Target, a DUF669 domain-containing protein from Peptoniphilus: MAFTVDYDAAKQGFSLIEPGDYECVIMEVVPVTAKSGTQGFKFTIKLRDDVAQESAGRDFEQTMWTKKDTGQLPNGMLNAMAKAIGLPNGKQYGSALELFGDMVFKPFLGELIIEEQEYGDDKKIWKSNRIVKWHETKFPNLNMLKPGYTAVDNNDVPF

Starting minibinder, 91 residues: MSEKRKAEKVKIVIEVYNENPEAVLEFLKENVKKYFPESLRNVDVVEAEPIEALKDALKKKFPIKRVFVNAWFVEEDGEDVFVLKVRQEEL

Predicted complex (target, then binder):
């Protein structure tokens, strides 16, 4: 069998995280709109570098879309995420972004895969990382403060 | 017509590698109305474009290569509060 050099495959392989279970943290959640008009939320998820694991410090993006028939986020997935993050049972949130604001910078154990999608008539394969299962962290003490790192807040800025 | 809800306060949290983090905080305090005018007048609105514009401004003004910005609303004591959390990724 002949081998054909494929620079796109090399770029994808270099940039992808190997499938497995990783200690993770959500770094950012941003609302997005698909070209179809579907509302969603783009997550930036980091493999924690305060836990000894392969690919520590790497991150990736994944998007959670609202369902087209209801306009709602998948309820089962939201509850799995909330439980994995350790949000209090019974706590109410006024919006998806308020819920995700309570999840940002909290650790979880994620089952990570490589998801494949085909594009166009030439059937080009595009691969991306995705968390498909959300579990409670085994390392609840998140230590992401390093020398020279400063945290400051201000609770009383009038509008 | 009913008026949109308005954020009564802004809460800003920063986590940065900077010798003068108060300068970053003051920049955010001075600019929140500029970047989030619709969000502050309608608590149901947080859009990606203002967030990306703020990230670009932070990277131009400060020695920040990569930054994460999260913005949302909470209700505290009957008041709507716009929360802006800014975290610098390690250099």
């Amino acid at each position: 069998m002949a081998f054909t050099v494929d620079y796109d495959a090399a770029k994808q392989g270099f940039s992808l995280i190997e499938p497995g279970d990783y200690e993770c943290v959500i770094m950012e959640v941003v609302p997005v709109t698909a070209k179809s008009g579907t509302q969603g939320f783009k997550f930036t998820i980091k493999l924690r570098d305060d836990v000894a694991q392969e690919s520590a410090g790497r991150d990736f993006e994944q998007t959670m879309w609202t369902k087209k028939d209801t306009g709602q986020l998948p309820n089962g997935m939201l509850n799995a995420m909330a439980k994995a993050i350790g949000l209090p049972n019974g706590k109410q949130y006024g919006s998806a972004l308020e819920l995700f604001g309570d999840m940002v910078f909290k650790p979880f154990l994620g089952e990570l895969i490589i998801e494949e999608q085909e594009y166009g008539d030439d059937k080009k394969i595009w691969k991306s990382n995705r968390i498909v299962k959300w579990h409670e962290t085994k390392f609840p003490n998140l230590n992401m403060l390093k020398p020279g790192y400063t945290a400051v807040d201000n609770n009383d800025v009038p509008f | 017509m009913s008026e949109k809800r308005k954020a009564e306060k802004v809460k800003i949290v920063i986590e940065v590698y900077n010798e003068n983090p108060e300068a970053v905080l003051e920049f955010l305090k001075e600019n929140v109305k500029k970047y989030f005018p619709e969000s502050l007048r309608n608590v149901d609105v947080v859009e990606a474009e203002p967030i990306e514009a703020l990230k670009d401004a932070l990277k131009k003004k400060f020695p920040i290569k990569r930054v994460f910005v999260n913005a949302w609303f909470v209700e505290e004591d009957g008041e709507d509060v716009f929360v802006l959390k800014v975290r610098q990724e390690e250099l």

The binder's first strand paired with the target's tail around Thr150 to Asn154, while its second and third strands covered a patch including target Met27, Glu28, Leu97 and Phe105. All structures and binding outcomes here were computed, and none was tested experimentally. Each variant was made from the baseline, the best design up to that point.

## Variant 1

Valine 10 to methionine, valine 13 to leucine, glutamate 15 to tyrosine and asparagine 70 to glycine greatly weakened the predicted interaction. No reliable pose emerged. Binder Glu15 had hydrogen-bonded to target Tyr149, and Asn70 to the backbone of target Met27 and Val29. Glycine has no side chain to do this, though any of the swaps could have contributed.

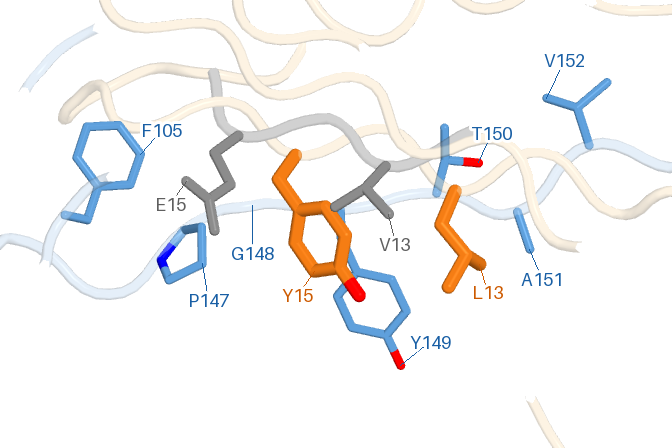
Glutamate 15 to tyrosine and valine 13 to leucine near target Tyr149 to Val152, with old side chains gray, new ones orange and target residues blue. Each close-up shows one of several predicted models, with close polar atoms joined by dashes; the text follows the consensus of the predictions, so the two can differ.

## Variant 2

With alanine 7 to phenylalanine, alanine 48 to glutamate and phenylalanine 68 to aspartate, predicted binding was far looser, and the binder could not be placed confidently. Its second-strand Phe68 had rested on target Met27, Glu28 and Thr44. Aspartate plausibly sacrificed that packing while bringing negative charge near Glu28.

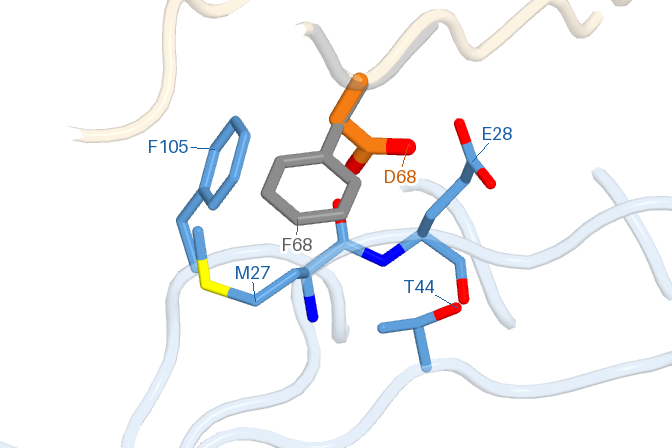
Phenylalanine 68 to aspartate, overlaid beside target Met27, Glu28 and Thr44.

## Variant 3

Following glutamate 8 to tryptophan, valine 13 to lysine and arginine 87 to tyrosine, the binder was predicted to bind more strongly. On the third strand, Tyr87 lay against target Met27, Phe105 and Met144, a hydrophobic group that may suit a ring better than charged arginine. Binder Trp8 and Lys13 made little contact. The pose shifted, bringing binder Tyr17 onto target Phe105 and Arg41 onto target Phe159, while Ile14 lost its pairing with target Val152. All three swaps were carried forward.

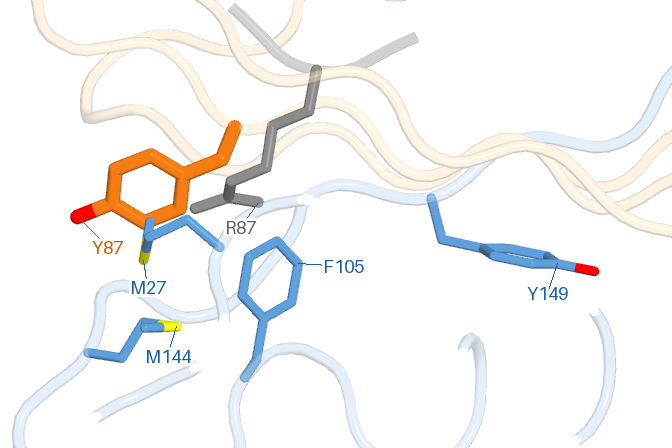
Arginine 87 to tyrosine among target Met27, Phe105, Met144 and Tyr149.

## Variant 4

Tyrosine 17 to glutamate, lysine 33 to arginine and tyrosine 87 to phenylalanine sent predicted affinity sharply down. The binder moved, and none of these positions kept steady contact. Its loop residue Tyr17 had covered target Phe105 and Met144, a surface probably ill suited to a carboxylate.

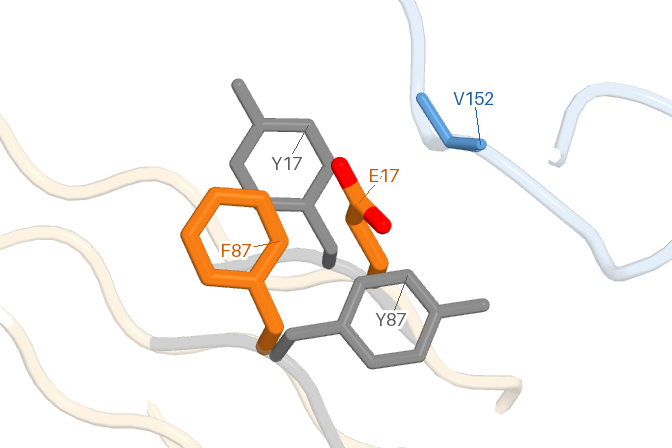
Tyrosine 17 to glutamate and tyrosine 87 to phenylalanine, overlaid with target Val152.

## Variant 5

When lysine 9 to arginine, valine 16 to isoleucine, valine 69 to isoleucine and phenylalanine 73 to histidine were introduced, predicted binding improved. Binder Arg9, in a loop, formed a salt bridge with target Asp156, and first-strand Ile16 gained a backbone hydrogen bond with target Tyr149. Binder Ile69 kept its backbone bond to target Glu28, and His73 remained peripheral. Elsewhere, binder Lys13 reached target Thr150, and Lys85 engaged target Gly101 and Val104. A better-anchored tail may explain the gain, though no swap was isolated. This became the baseline.

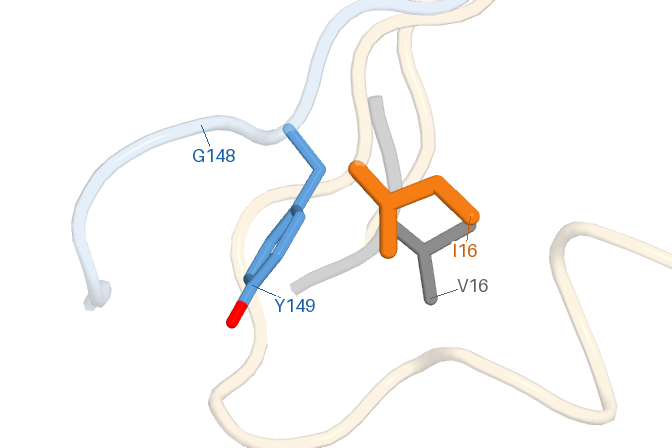
Valine 16 to isoleucine beside target Gly148 and Tyr149.

## Variant 6

The variant carrying isoleucine 12 to lysine, isoleucine 69 to leucine and tyrosine 87 to histidine was expected to bind far less tightly than the baseline. In a shifted pose, binder positions 12 and 69 lost their backbone bonds to target Asp153 and Glu28. The smaller, more polar His87 touched only target Leu145, giving up Met27, Phe105 and Met144.

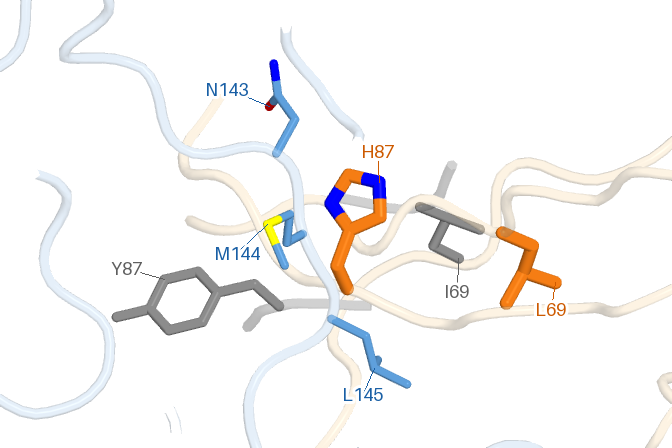
Tyrosine 87 to histidine and isoleucine 69 to leucine, overlaid with target Asn143 to Leu145.

## Variant 7

Arginine 9 to tyrosine, glutamate 19 to valine and leucine 25 to arginine greatly weakened the modelled interaction. The bridge to target Asp156 and the contact with target Lys146 disappeared. Arg25, on the binder's first helix, traded packing on target Ala151 for a salt bridge with Asp153, but the pose shifted and binder Ile12 lost its backbone bond to that aspartate. The new charge pair apparently could not compensate.

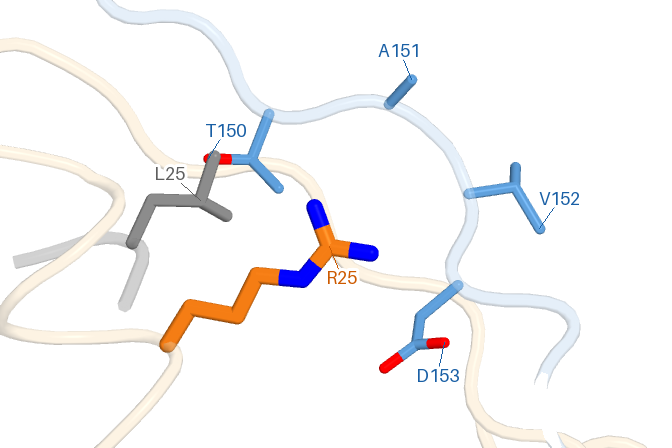
Leucine 25 to arginine near target Thr150 to Asp153.

## Variant 8

With tryptophan 8 to leucine, glutamate 19 to tryptophan and valine 86 to glutamine, predicted binding was much looser, with no dependable pose. Binder Glu19 had lain against target Lys146, but Trp8 and Val86 only grazed the target. These modest contacts did not explain so large a loss.

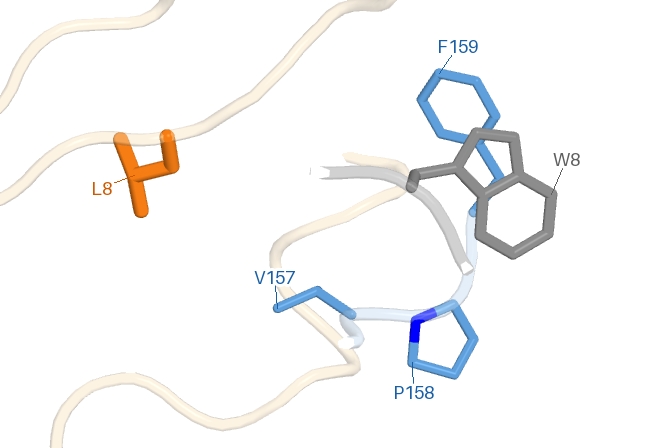
Tryptophan 8 to leucine, overlaid near target Val157 to Phe159.

## Variant 9

Following isoleucine 12 to leucine, asparagine 20 to aspartate and leucine 40 to isoleucine, computed binding was far weaker and the pose uncertain. Of these binder residues, only Ile12 had been well engaged, with target Asp153 and Asn155. Its beta-branched side chain favors a strand, which may have supported pairing.

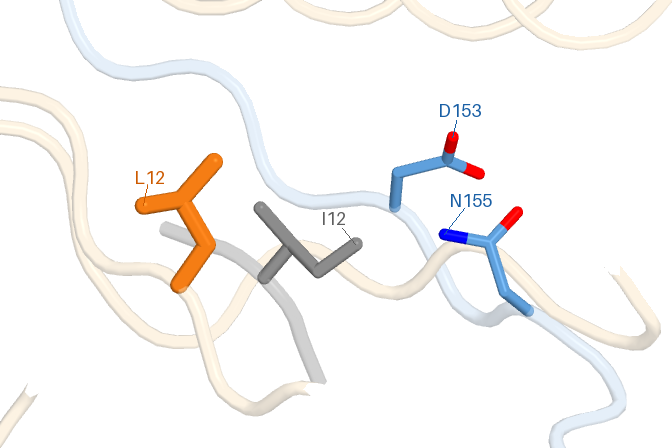
Isoleucine 12 to leucine, overlaid beside target Asp153 and Asn155.

## Variant 10

Isoleucine 14 to lysine, glutamate 19 to serine, alanine 48 to glutamate and asparagine 70 to threonine brought predicted affinity steeply down. The pose shifted, and binder positions 12 and 14 lost their pairing with target Asp153 and Ala151, while Ser19 made no lasting contact. Binder Thr70 kept the hydrogen bond to target Val29 but not to Met27. New packing of binder Glu48 on target Val30 seemingly counted for little.

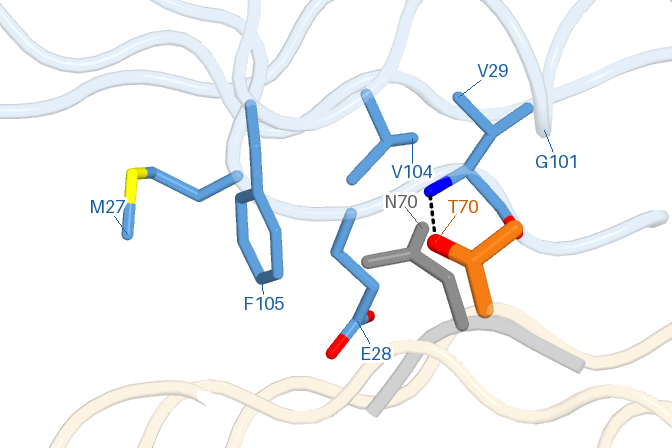
Asparagine 70 to threonine near target Met27, Glu28, Val29 and Val104.

## Variant 11

When isoleucine 12 to lysine, leucine 40 to phenylalanine, arginine 41 to asparagine and phenylalanine 68 to leucine were introduced, predicted binding was severely impaired. No convincing pose remained. Binder Ile12, Arg41 and Phe68 had held target Asp153, Phe159 and Met27 respectively, so separate parts of the interface were altered at once.

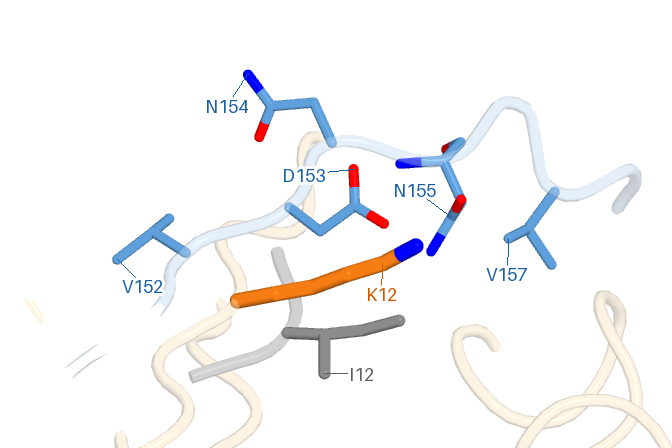
Isoleucine 12 to lysine, overlaid near target Val152 to Asn155.

## Variant 12

The variant with isoleucine 12 to arginine, arginine 41 to leucine and phenylalanine 68 to asparagine was predicted to bind far less tightly, again without a trustworthy pose. Asparagine probably could not replace the broad ring over target Met27 and Thr44, but the accompanying swaps left the cause unresolved.

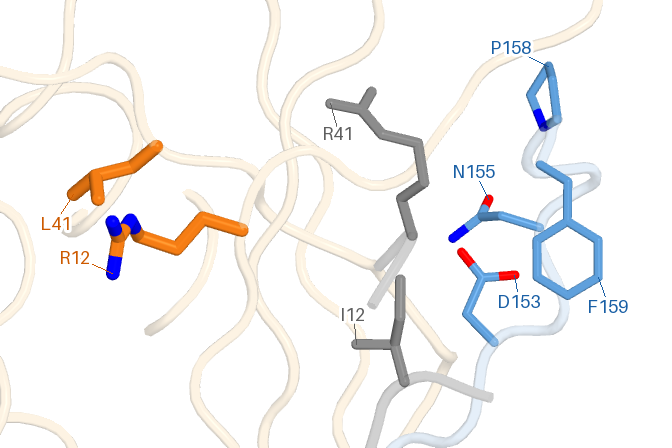
Isoleucine 12 to arginine and arginine 41 to leucine, overlaid with target Asp153, Asn155 and Phe159.

## Variant 13

Tryptophan 8 to lysine, tyrosine 17 to glutamate and tyrosine 87 to phenylalanine weakened the predicted interaction. Binder Phe87 preserved the ring packing but, lacking a hydroxyl, lost the hydrogen bond to target Met144. Binder Glu17 touched target Lys146 but gave up its backbone bond there and the packing on Phe105 and Gly148. Binder Lys8 made no steady contact, and Ile12 came unpaired.

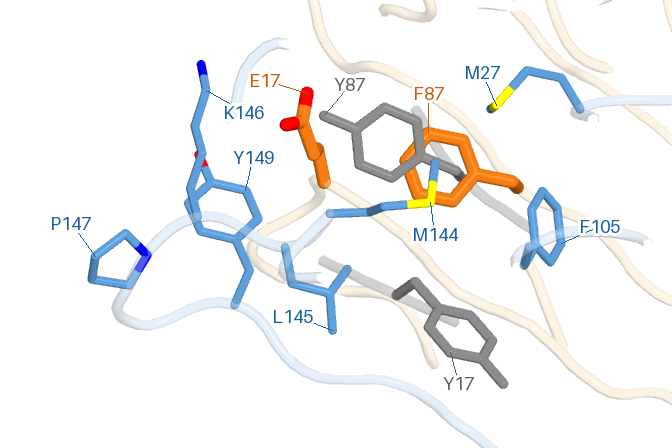
Tyrosine 87 to phenylalanine and tyrosine 17 to glutamate near target Met27, Phe105, Met144 and Lys146.

## Variant 14

With tryptophan 8 to glutamate, isoleucine 16 to valine, tyrosine 17 to glutamate and phenylalanine 68 to tyrosine, predicted binding was far looser. Binder Tyr68 retained its packing and added a hydrogen bond to target Asp59. However, binder positions 16 and 17 lost their backbone bonds to target Tyr149 and Lys146, and Lys85 released target Gly101 and Val104. These losses probably outweighed the new bond.

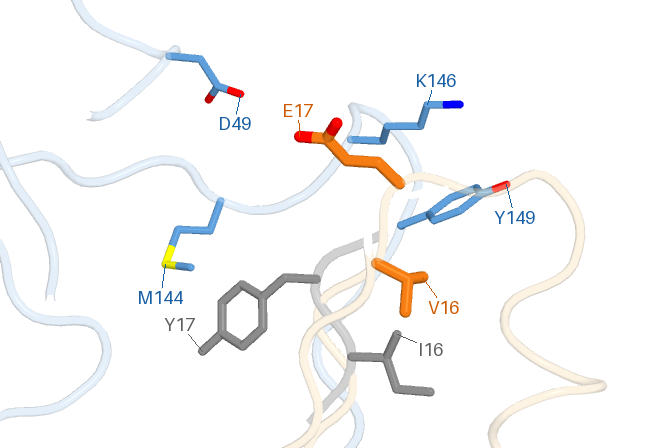
Tyrosine 17 to glutamate and isoleucine 16 to valine, overlaid with target Met144, Lys146 and Tyr149.

## Variant 15

Following arginine 9 to threonine, lysine 13 to aspartate, lysine 29 to leucine and arginine 41 to tryptophan, the binder was expected to bind much more weakly, and no pose was credible. Every swap removed a positive charge, including the partner of target Asp156, which may have reduced attraction to the acidic tail.

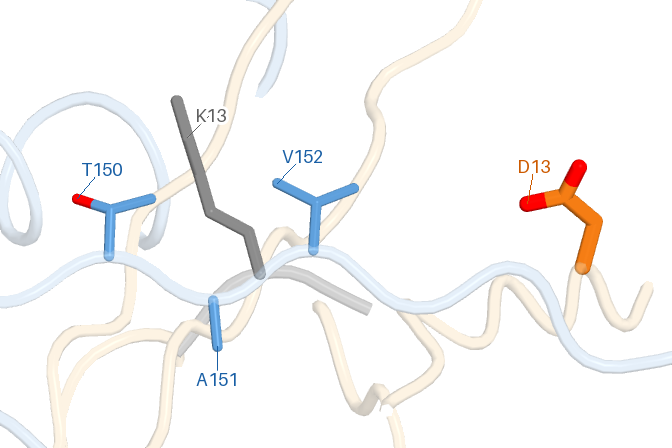
Lysine 13 to aspartate, overlaid beside target Thr150 to Val152.

## Variant 16

Alanine 7 to valine, isoleucine 14 to valine and glutamate 19 to aspartate left predicted affinity about level. Binder Val14, still beta-branched, stayed paired with target Ala151. Binder Asp19, still acidic, stayed against target Lys146, and Val7 only brushed target Val157. The baseline was retained.

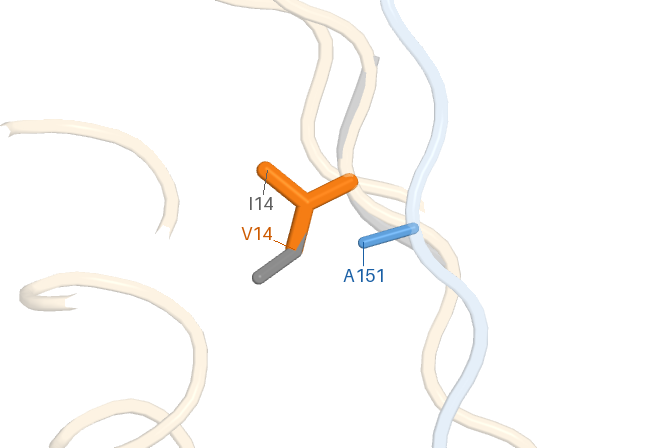
Isoleucine 14 to valine beside target Ala151.

## What the target wants

The best design was variant 5, which included the swaps of variant 3 and was predicted to bind far better than the start.

Final sequence: MSEKRKAWRVKIKIEIYNENPEAVLEFLKENVKKYFPESLRNVDVVEAEPIEALKDALKKKFPIKRVFINAWHVEEDGEDVFVLKVYQEEL

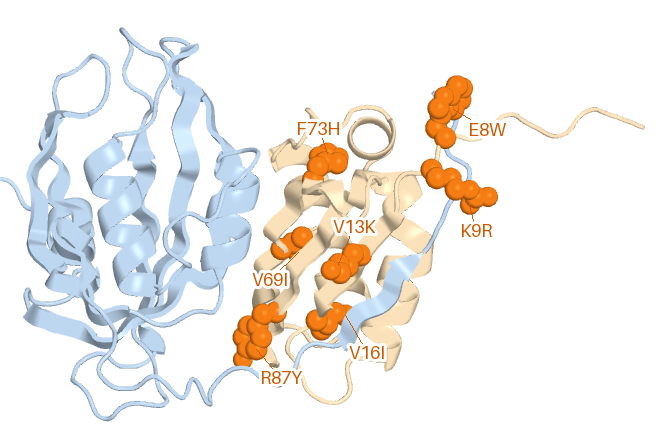
The final complex, with the target pale blue, the binder pale orange and side chains differing from the start as orange spheres.

The predictions favored a binder strand paired with the target's tail, with beta-branched residues at 12, 14 and 16 bonding to target Asp153, Ala151 and Tyr149. Beside it, they favored Arg9 against target Asp156 and an acidic residue at 19 near target Lys146.

On the adjoining patch, they favored aromatic rings: binder Tyr17 and Tyr87 at target Phe105, Phe68 over target Met27 and Thr44, and the never-varied Trp72 on target Leu97. Binder Asn70, Lys85 and Tyr87 supplied hydrogen bonds to the target's backbone, while Lys55, Arg66 and Glu89 formed salt bridges with target Glu28, Asp59 and Lys46.

Because swaps always came in groups, the cautions apply to combinations. The predictions disfavored variants that replaced Ile12, put lysine at 14 or glutamate at 17, removed the ring at 68, replaced Tyr87, or stripped positive charge from around the acidic tail.